Biochemist: The target is a MoaD/ThiS family protein from Aeromonas, possibly one domain of a longer chain. Target sequence: MNEINVSVSVPKAIGESSKITMFGTDSVFNIITNNTSSDVYERIFTNERKFNRFVLVYLNGERIKEPSTMLSNINNEIDIIIPMAGG
The binder is a 93-residue helical minibinder. Starting sequence: DDEELELSSESRRLIRKLKREIYPNFGRNVRRINRSSGDDDDDDDDIAALLSRMSPSELEEVQEEITEEIDKIMDKANSDQRRALIWWLTNAD

This is the structural model for those sequences.
Amino acid sequence: MNEINVSVSVPKAIGESSKITMFGTDSVFNIITNNTSSDVYERIFTNERKFNRFVLVYLNGERIKEPSTMLSNINNEIDIIIPMAGG
Amino acid sequence: DDEELELSSESRRLIRKLKREIYPNFGRNVRRINRSSGDDDDDDDDIAALLSRMSPSELEEVQEEITEEIDKIMDKANSDQRRALIWWLTNAD
Repeated sequence: MNEINVSVSVPKAIGESSKITMFGTDSVFNIITNNTSSDVYERIFTNERKFNRFVLVYLNGERIKEPSTMLSNINNEIDIIIPMAGG
Repeated sequence: DDEELELSSESRRLIRKLKREIYPNFGRNVRRINRSSGDDDDDDDDIAALLSRMSPSELEEVQEEITEEIDKIMDKANSDQRRALIWWLTNAD
């Protein structure tokens, strides 16, 4: 297993972004839920473990629609966009 | 203490282009949803007032429509344009 780097960026109005170094890979769902507070990830995910439909999630600049998406790169950027989150 | 120091001049130019595409659509969507209150006041102060008067379902509609417009722009953009817009959306006021 190789070491990977992951950044999780959230809108500044709702929380703090984080950077993670880990071994192996994991799903976007697990990475987000393990590295944001419940107040934050409850805004990102529905009760059915799907992205909320007014939330955009990008992995390395590509829109992903499934939280089960597995990370595949050495450097991974997860960007979470919630339009109008600050107001 | 802006965080735009890591953007190339090409990316900054792309951000300006994308801002011009998003702002007109945002204003149109807010006005369309608030059609019953009219378009008497078009300045920036009124958008906040319009949003504050919307029901939760109207706010979700505005959010969803903005999300769809952003998704359409991203779908047509190359990866550099996407990164510039993502940065703008996470750091804009």
How does it sit on the target?

Structural biologist: Everything we discuss here, poses and outcomes alike, is a model's prediction and not a laboratory measurement. In the modelled pose, helix 3 does most of the work. Its I66 and I70 lie against the target's L56, P83 and M84, Q63 and E60 sit by F54, and M74 meets Y58. Charges frame that greasy strip: the binder's E64 pairs with the target's R53, D71 with R63, and R82, on helix 4, with E62. F26 on helix 1 and L51 on helix 2 reach M84, while I86 and L89 on helix 4 cover Y58, D79 and I81.

Biochemist: The first trial is D93Q, at the binder's last residue, in a loop. D93 has no steady contact with the target. What happens to binding when the binder carries this mutation?

Structural biologist: It probably improves, so D93Q becomes the parent. Q93 has no steady contact either. Elsewhere, E64 now also packs against R53, and T67's side chain gains a hydrogen bond to F54's backbone. The mutation removes a negative charge, but the contacts don't show why that should help.

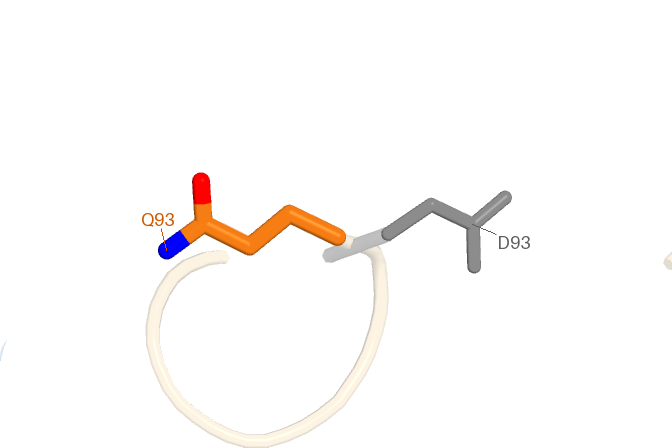
Close-up of D93Q, with the old side chain in gray and the new one in orange; no target residue is close enough to be drawn. The close-ups each come from a single predicted structure, whose polar contacts are dashed; the text follows the consensus of the predictions, so the two can differ.

Biochemist: Next come V62L/Q63A, neighbors on helix 3. V62 only grazes M84. Q63 lies against F54, and its side chain hydrogen-bonds to P83's backbone. Does the double mutant lose affinity for the target?

Structural biologist: Yes, the prediction is that affinity is lost, and the parent stays. L62 now rests on M84, and A63 still touches F54 and M84, but alanine cannot make the hydrogen bond to P83. That loss may outweigh the added greasy contact, though the two mutations were not tried separately.

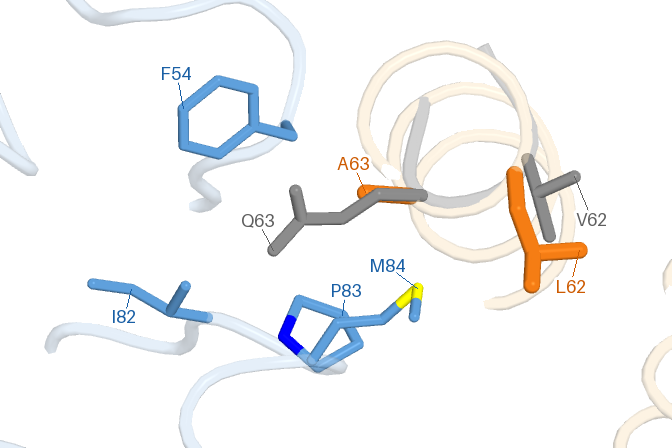
Close-up of V62L/Q63A beside the target's F54, I82, P83 and M84.

Biochemist: Then I70H/L89V. I70, on helix 3, packs against L56 and P83; L89, on helix 4, packs against I81. Does binding survive the pair intact?

Structural biologist: No, it is predicted to weaken badly, and the parent is kept. The model offers no trustworthy placement for the variant, so there are no new contacts to read. Polar histidine is probably a poor replacement for isoleucine beside L56 and P83, but the shorter V89 could share the blame.

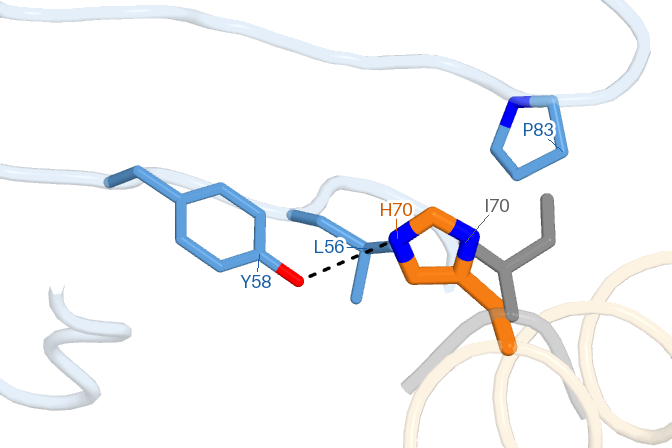
Close-up of I70H, from the I70H/L89V pair, near the target's L56, Y58 and P83.

Biochemist: Now a single mutation, I66W, on helix 3. I66 nestles against both P83 and M84. Tighter or looser binding?

Structural biologist: Looser, by prediction, so I66 remains. W66 keeps its contact with M84 but loses the one with P83. Tryptophan is much larger than isoleucine, and its bulk probably doesn't suit this spot.

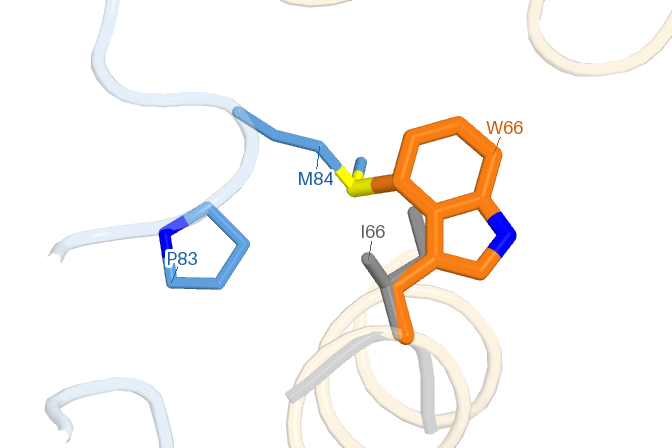
Close-up of I66W against the target's P83 and M84.

Biochemist: The next trial is F26L/T67N. F26, on helix 1, sits on M84. T67, on helix 3, packs against F54 and L56 and hydrogen-bonds through its side chain to F54's backbone. What happens to binding?

Structural biologist: It probably deteriorates, and by a large margin; the parent is unchanged. Again the model can't place the variant with confidence. One suspect is N67, which puts a more polar side chain beside F54 and L56, but the pair leaves the two mutations tangled together.

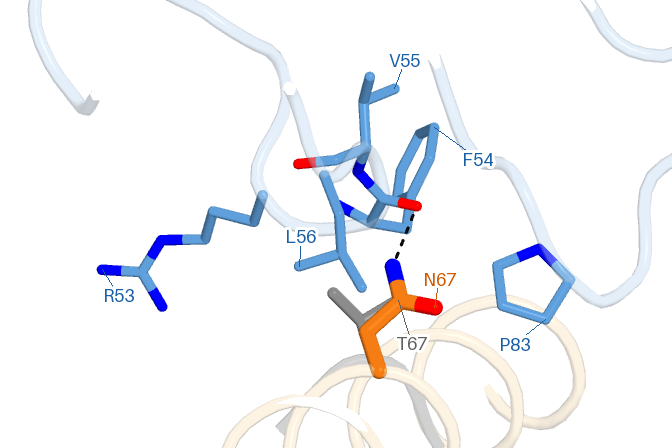
Close-up of T67N, from the F26L/T67N pair, with the target's R53, F54, V55, L56 and P83.

Biochemist: I66T/I70E changes two helix 3 isoleucines at once. I66 covers P83 and M84, and I70 covers L56 and P83. Does this variant lose affinity?

Structural biologist: Yes, a large loss is predicted, and the parent carries on. No reliable pose comes back. Both replacements are polar, and glutamate also brings a charge to a greasy patch, which is the likely problem. How much each contributes is unknown.

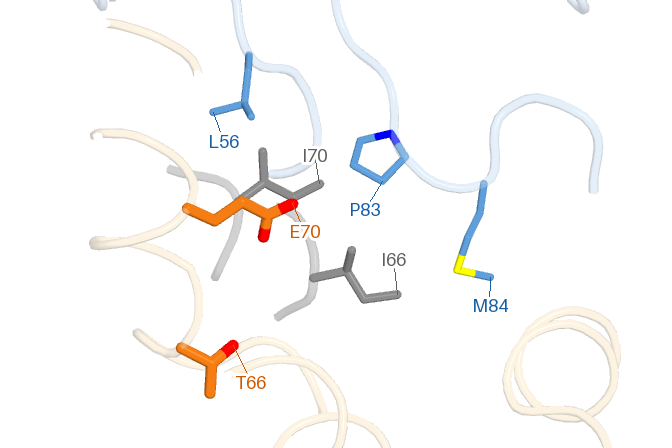
Close-up of I70E/I66T, laid onto the earlier design's pose, near the target's L56, P83 and M84.

Biochemist: Then F26N/E60A. F26 packs on M84 from helix 1, and E60 packs on F54 from helix 3. Does binding survive intact?

Structural biologist: No, it is expected to weaken, so neither mutation is kept. N26 has no steady contact, and A60 merely brushes R53. Two side chains that covered the target have been swapped for ones that don't, which may be reason enough, although the shares can't be divided.

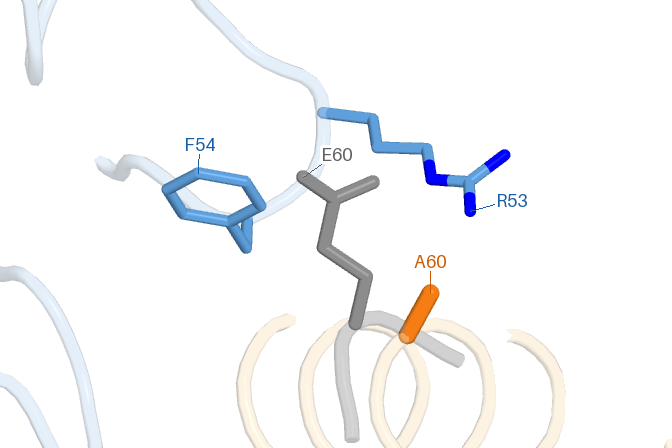
Close-up of E60A, from the F26N/E60A pair, beside the target's R53 and F54.

Biochemist: L51V is a small trim on helix 2. In the current parent, L51 just skims M84. Tighter or looser?

Structural biologist: Neither, really, according to the prediction, and the parent keeps L51. V51 loses even that light touch. Q93's side chain gains a hydrogen bond to M84's backbone, while T67 loses its bond to F54 and D71 its packing on L56. A weak contact was probably not worth much to begin with.

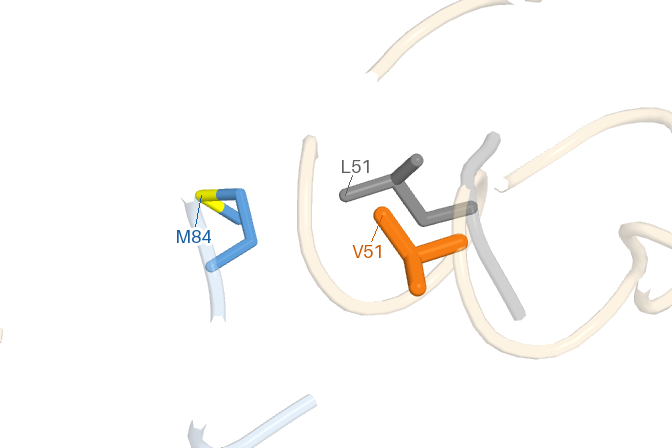
Close-up of L51V beside the target's M84.

Biochemist: T90I is on helix 4, near the end of the chain. T90 makes only light contact with P11, K12, I80 and I81. What happens to binding with isoleucine there?

Structural biologist: It probably stays level, so T90 remains in the parent. I90 packs against D79. The larger, greasier side chain finds a firmer contact, but on its own that doesn't seem to count for much.

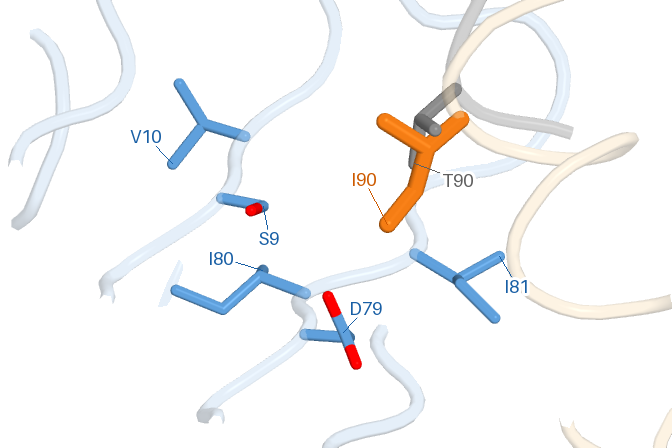
Close-up of T90I with the target's S9, V10, D79, I80 and I81.

Biochemist: The same T90I returns, joined by L59F on helix 3. L59 has no steady contact, and T90 is still only grazing its neighbors. Does L59F/T90I lose affinity?

Structural biologist: No, it is predicted to gain affinity, and both mutations enter the parent. F59 packs on M84 and on G87, the target's last residue, while I90 rests on S9 and D79. T67's hydrogen bond to F54 and I70's packing on P83 disappear. Since T90I alone was level, the gain probably depends on F59, whose broad aromatic ring covers surface that L59 left bare.

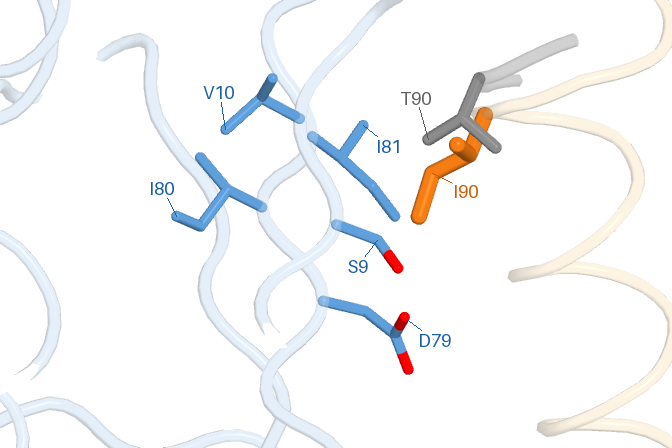
Close-up of T90I, from the L59F/T90I pair, with the target's S9, V10, D79, I80 and I81.

Biochemist: From that new parent, L51D/I66N. L51 lightly touches M84, and I66 packs on P83 and M84. Does binding survive?

Structural biologist: No, the prediction is weaker binding, and the parent holds. D51 has no steady contact, and N66 keeps P83 but gives up M84. Polar side chains are probably poor partners for M84, though the trial can't say which of the two matters more.

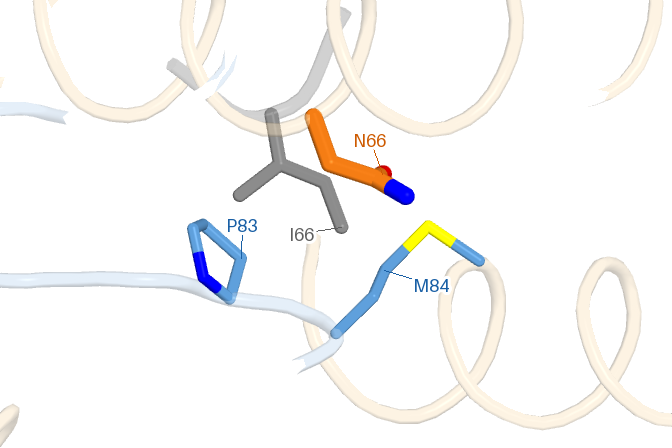
Close-up of I66N, from the L51D/I66N pair, near the target's P83 and M84.

Biochemist: L14I/R83T looks more peripheral. L14, on helix 1, has no steady contact; R83, on helix 4, barely reaches N60 and E77. Tighter or looser?

Structural biologist: Neither, by prediction, and the parent is retained. I14 and T83 both lack steady contacts, and I86 loses its packing on I81. R83 was probably too loosely engaged for its charge to matter much.

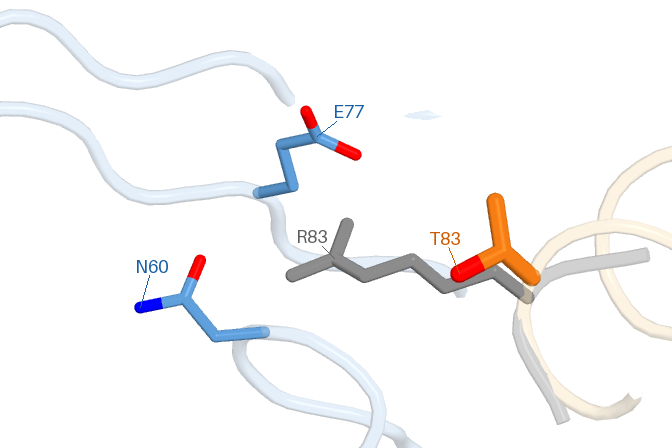
Close-up of R83T, from the L14I/R83T pair, near the target's N60 and E77.

Biochemist: D71E lengthens an acid on helix 3. D71 forms a salt bridge with R63. What happens to binding?

Structural biologist: It probably stays level, so D71 is kept. E71 makes the same salt bridge, which likely explains the result: the charge is unchanged. Around it, T67 regains its hydrogen bond to F54's backbone and I70 its packing on P83, while I86 loses I81.

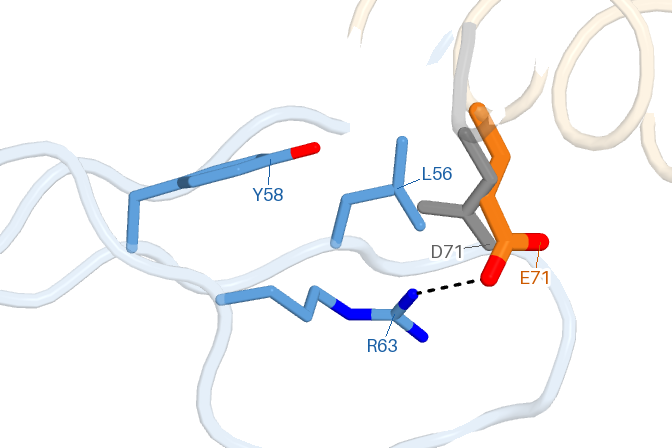
Close-up of D71E with the target's L56, Y58 and R63.

Biochemist: E61D/T67A shortens two helix 3 side chains. E61 has no steady contact, while T67 packs on F54, L56 and P83. Does the variant lose affinity?

Structural biologist: No, a gain is predicted, and E61D/T67A joins the parent. D61 forms a salt bridge with R53, as does E60, and A67 still packs on F54 and L56. Y23's side chain now hydrogen-bonds to P83's backbone, Q63's bond moves from P83's backbone to M84's, and I86 loses I81. The added acid-to-arginine pairing is a plausible source of the gain, but the two mutations aren't separated.

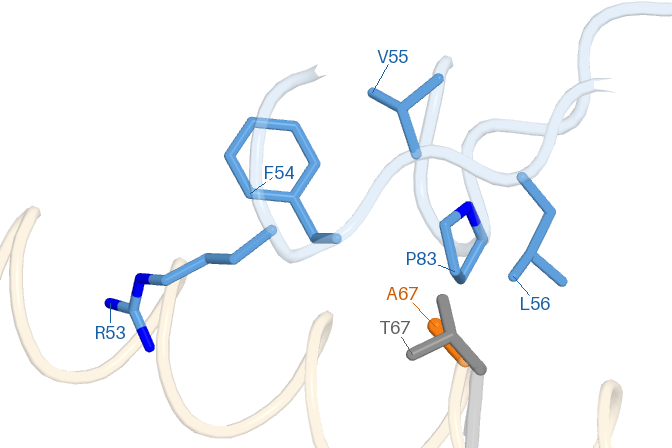
Close-up of T67A, from the E61D/T67A pair, with the target's R53, F54, V55, L56 and P83.

Biochemist: I86L/I90F works on helix 4. I86 packs on Y58 and D79. I90 packs on S9, D79 and I81, and its backbone hydrogen-bonds with K12's backbone. Does binding survive intact?

Structural biologist: No, it is expected to weaken, and the parent stays. Oddly, the packing grows: L86 adds I81, and F90 spreads over S9, V10, P11, D79, I80 and I81. But the backbone bond with K12 is gone, as is Y23's bond to P83, and Q63 shifts back to P83 and off M84. Phenylalanine's bulk may cost more than its extra contacts return.

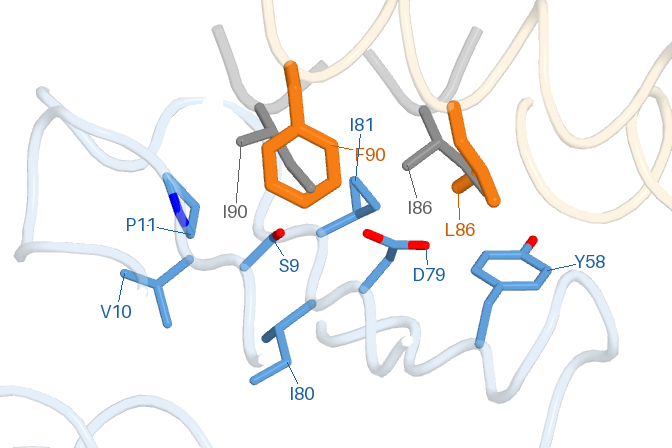
Close-up of I86L/I90F with the target's S9, V10, P11, Y58, D79, I80 and I81.

Biochemist: F26L/G27I changes neighbors on helix 1. F26 sits on M84; G27 touches nothing steadily. Tighter or looser?

Structural biologist: Tighter, by prediction, and this pair becomes part of the parent. L26 lets go of M84 and I27 takes over. V62 also packs there, Q93's side chain hydrogen-bonds to I82's backbone, and Q63's bond returns to P83. Y23's bond to P83 and Q63's contacts with M84 are lost. Isoleucine probably helps by offering a greasy side chain where glycine has none.

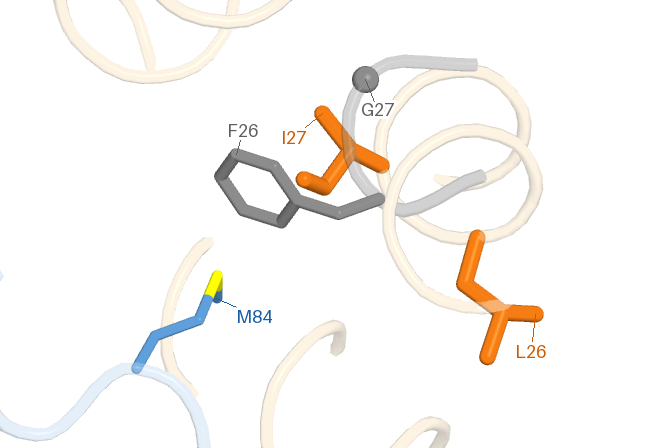
Close-up of F26L/G27I beside the target's M84.

Biochemist: I86L/N91Y is also on helix 4. I86 packs on Y58 and D79, and N91 barely meets K12. What happens to binding?

Structural biologist: It probably stays level, so the parent is not replaced. L86 adds I81 to its contacts, and Y91 only brushes S9, K12 and S17. Meanwhile I27 loses M84 and Q93 loses its bond to I82. The gains and losses may simply offset each other.

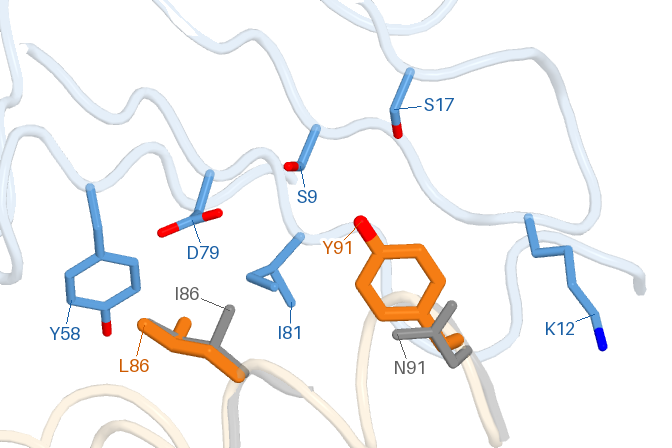
Close-up of I86L/N91Y with the target's S9, K12, S17, Y58, D79 and I81.

Biochemist: So which design ends up on top?

Structural biologist: The parent with F26L/G27I, which also carries L59F, E61D, T67A, T90I and D93Q. It is predicted to bind far better than the starting design, with a confidently modelled interface. Final sequence: DDEELELSSESRRLIRKLKREIYPNLIRNVRRINRSSGDDDDDDDDIAALLSRMSPSEFEDVQEEIAEEIDKIMDKANSDQRRALIWWLINAQ

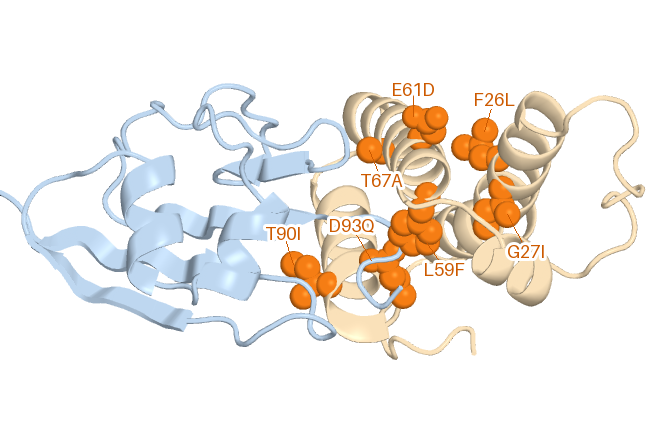
The whole final complex, with the target in pale blue, the binder in pale orange, and the side chains that differ from the start as orange spheres.

Biochemist: What does this target want from a binder, then?

Structural biologist: The predictions favor a greasy center on helix 3. Position 66 wants isoleucine: tryptophan alone looks worse, and threonine and asparagine appear only in losing pairs. Position 70 also favors isoleucine, since histidine and glutamate both come in pairs with large predicted losses. At 67, small alanine is acceptable and asparagine is suspect, though each was tried only alongside another mutation.

M84 rewards greasy cover from several sides, with F59 and I27 the likeliest helpers. Leucine at 26 seems fine once I27 is present. At 90, isoleucine suits the site, while phenylalanine is doubtful.

Around that center, charges should be matched. Acids at 60, 61 and 64 face R53, an acid of either length at 71 faces R63, and R82 faces E62. Q63 and Q93 can hydrogen-bond to the backbone around I82, P83 and M84, so a side chain able to do that is worth keeping at 63.

The main things to avoid are polar or charged groups against L56, P83 and M84, and extra bulk at 66. Positions 51 and 83 tolerate modest trimming, so they are poor places to look for large gains. More contact isn't automatically better either, as I86L/I90F suggests.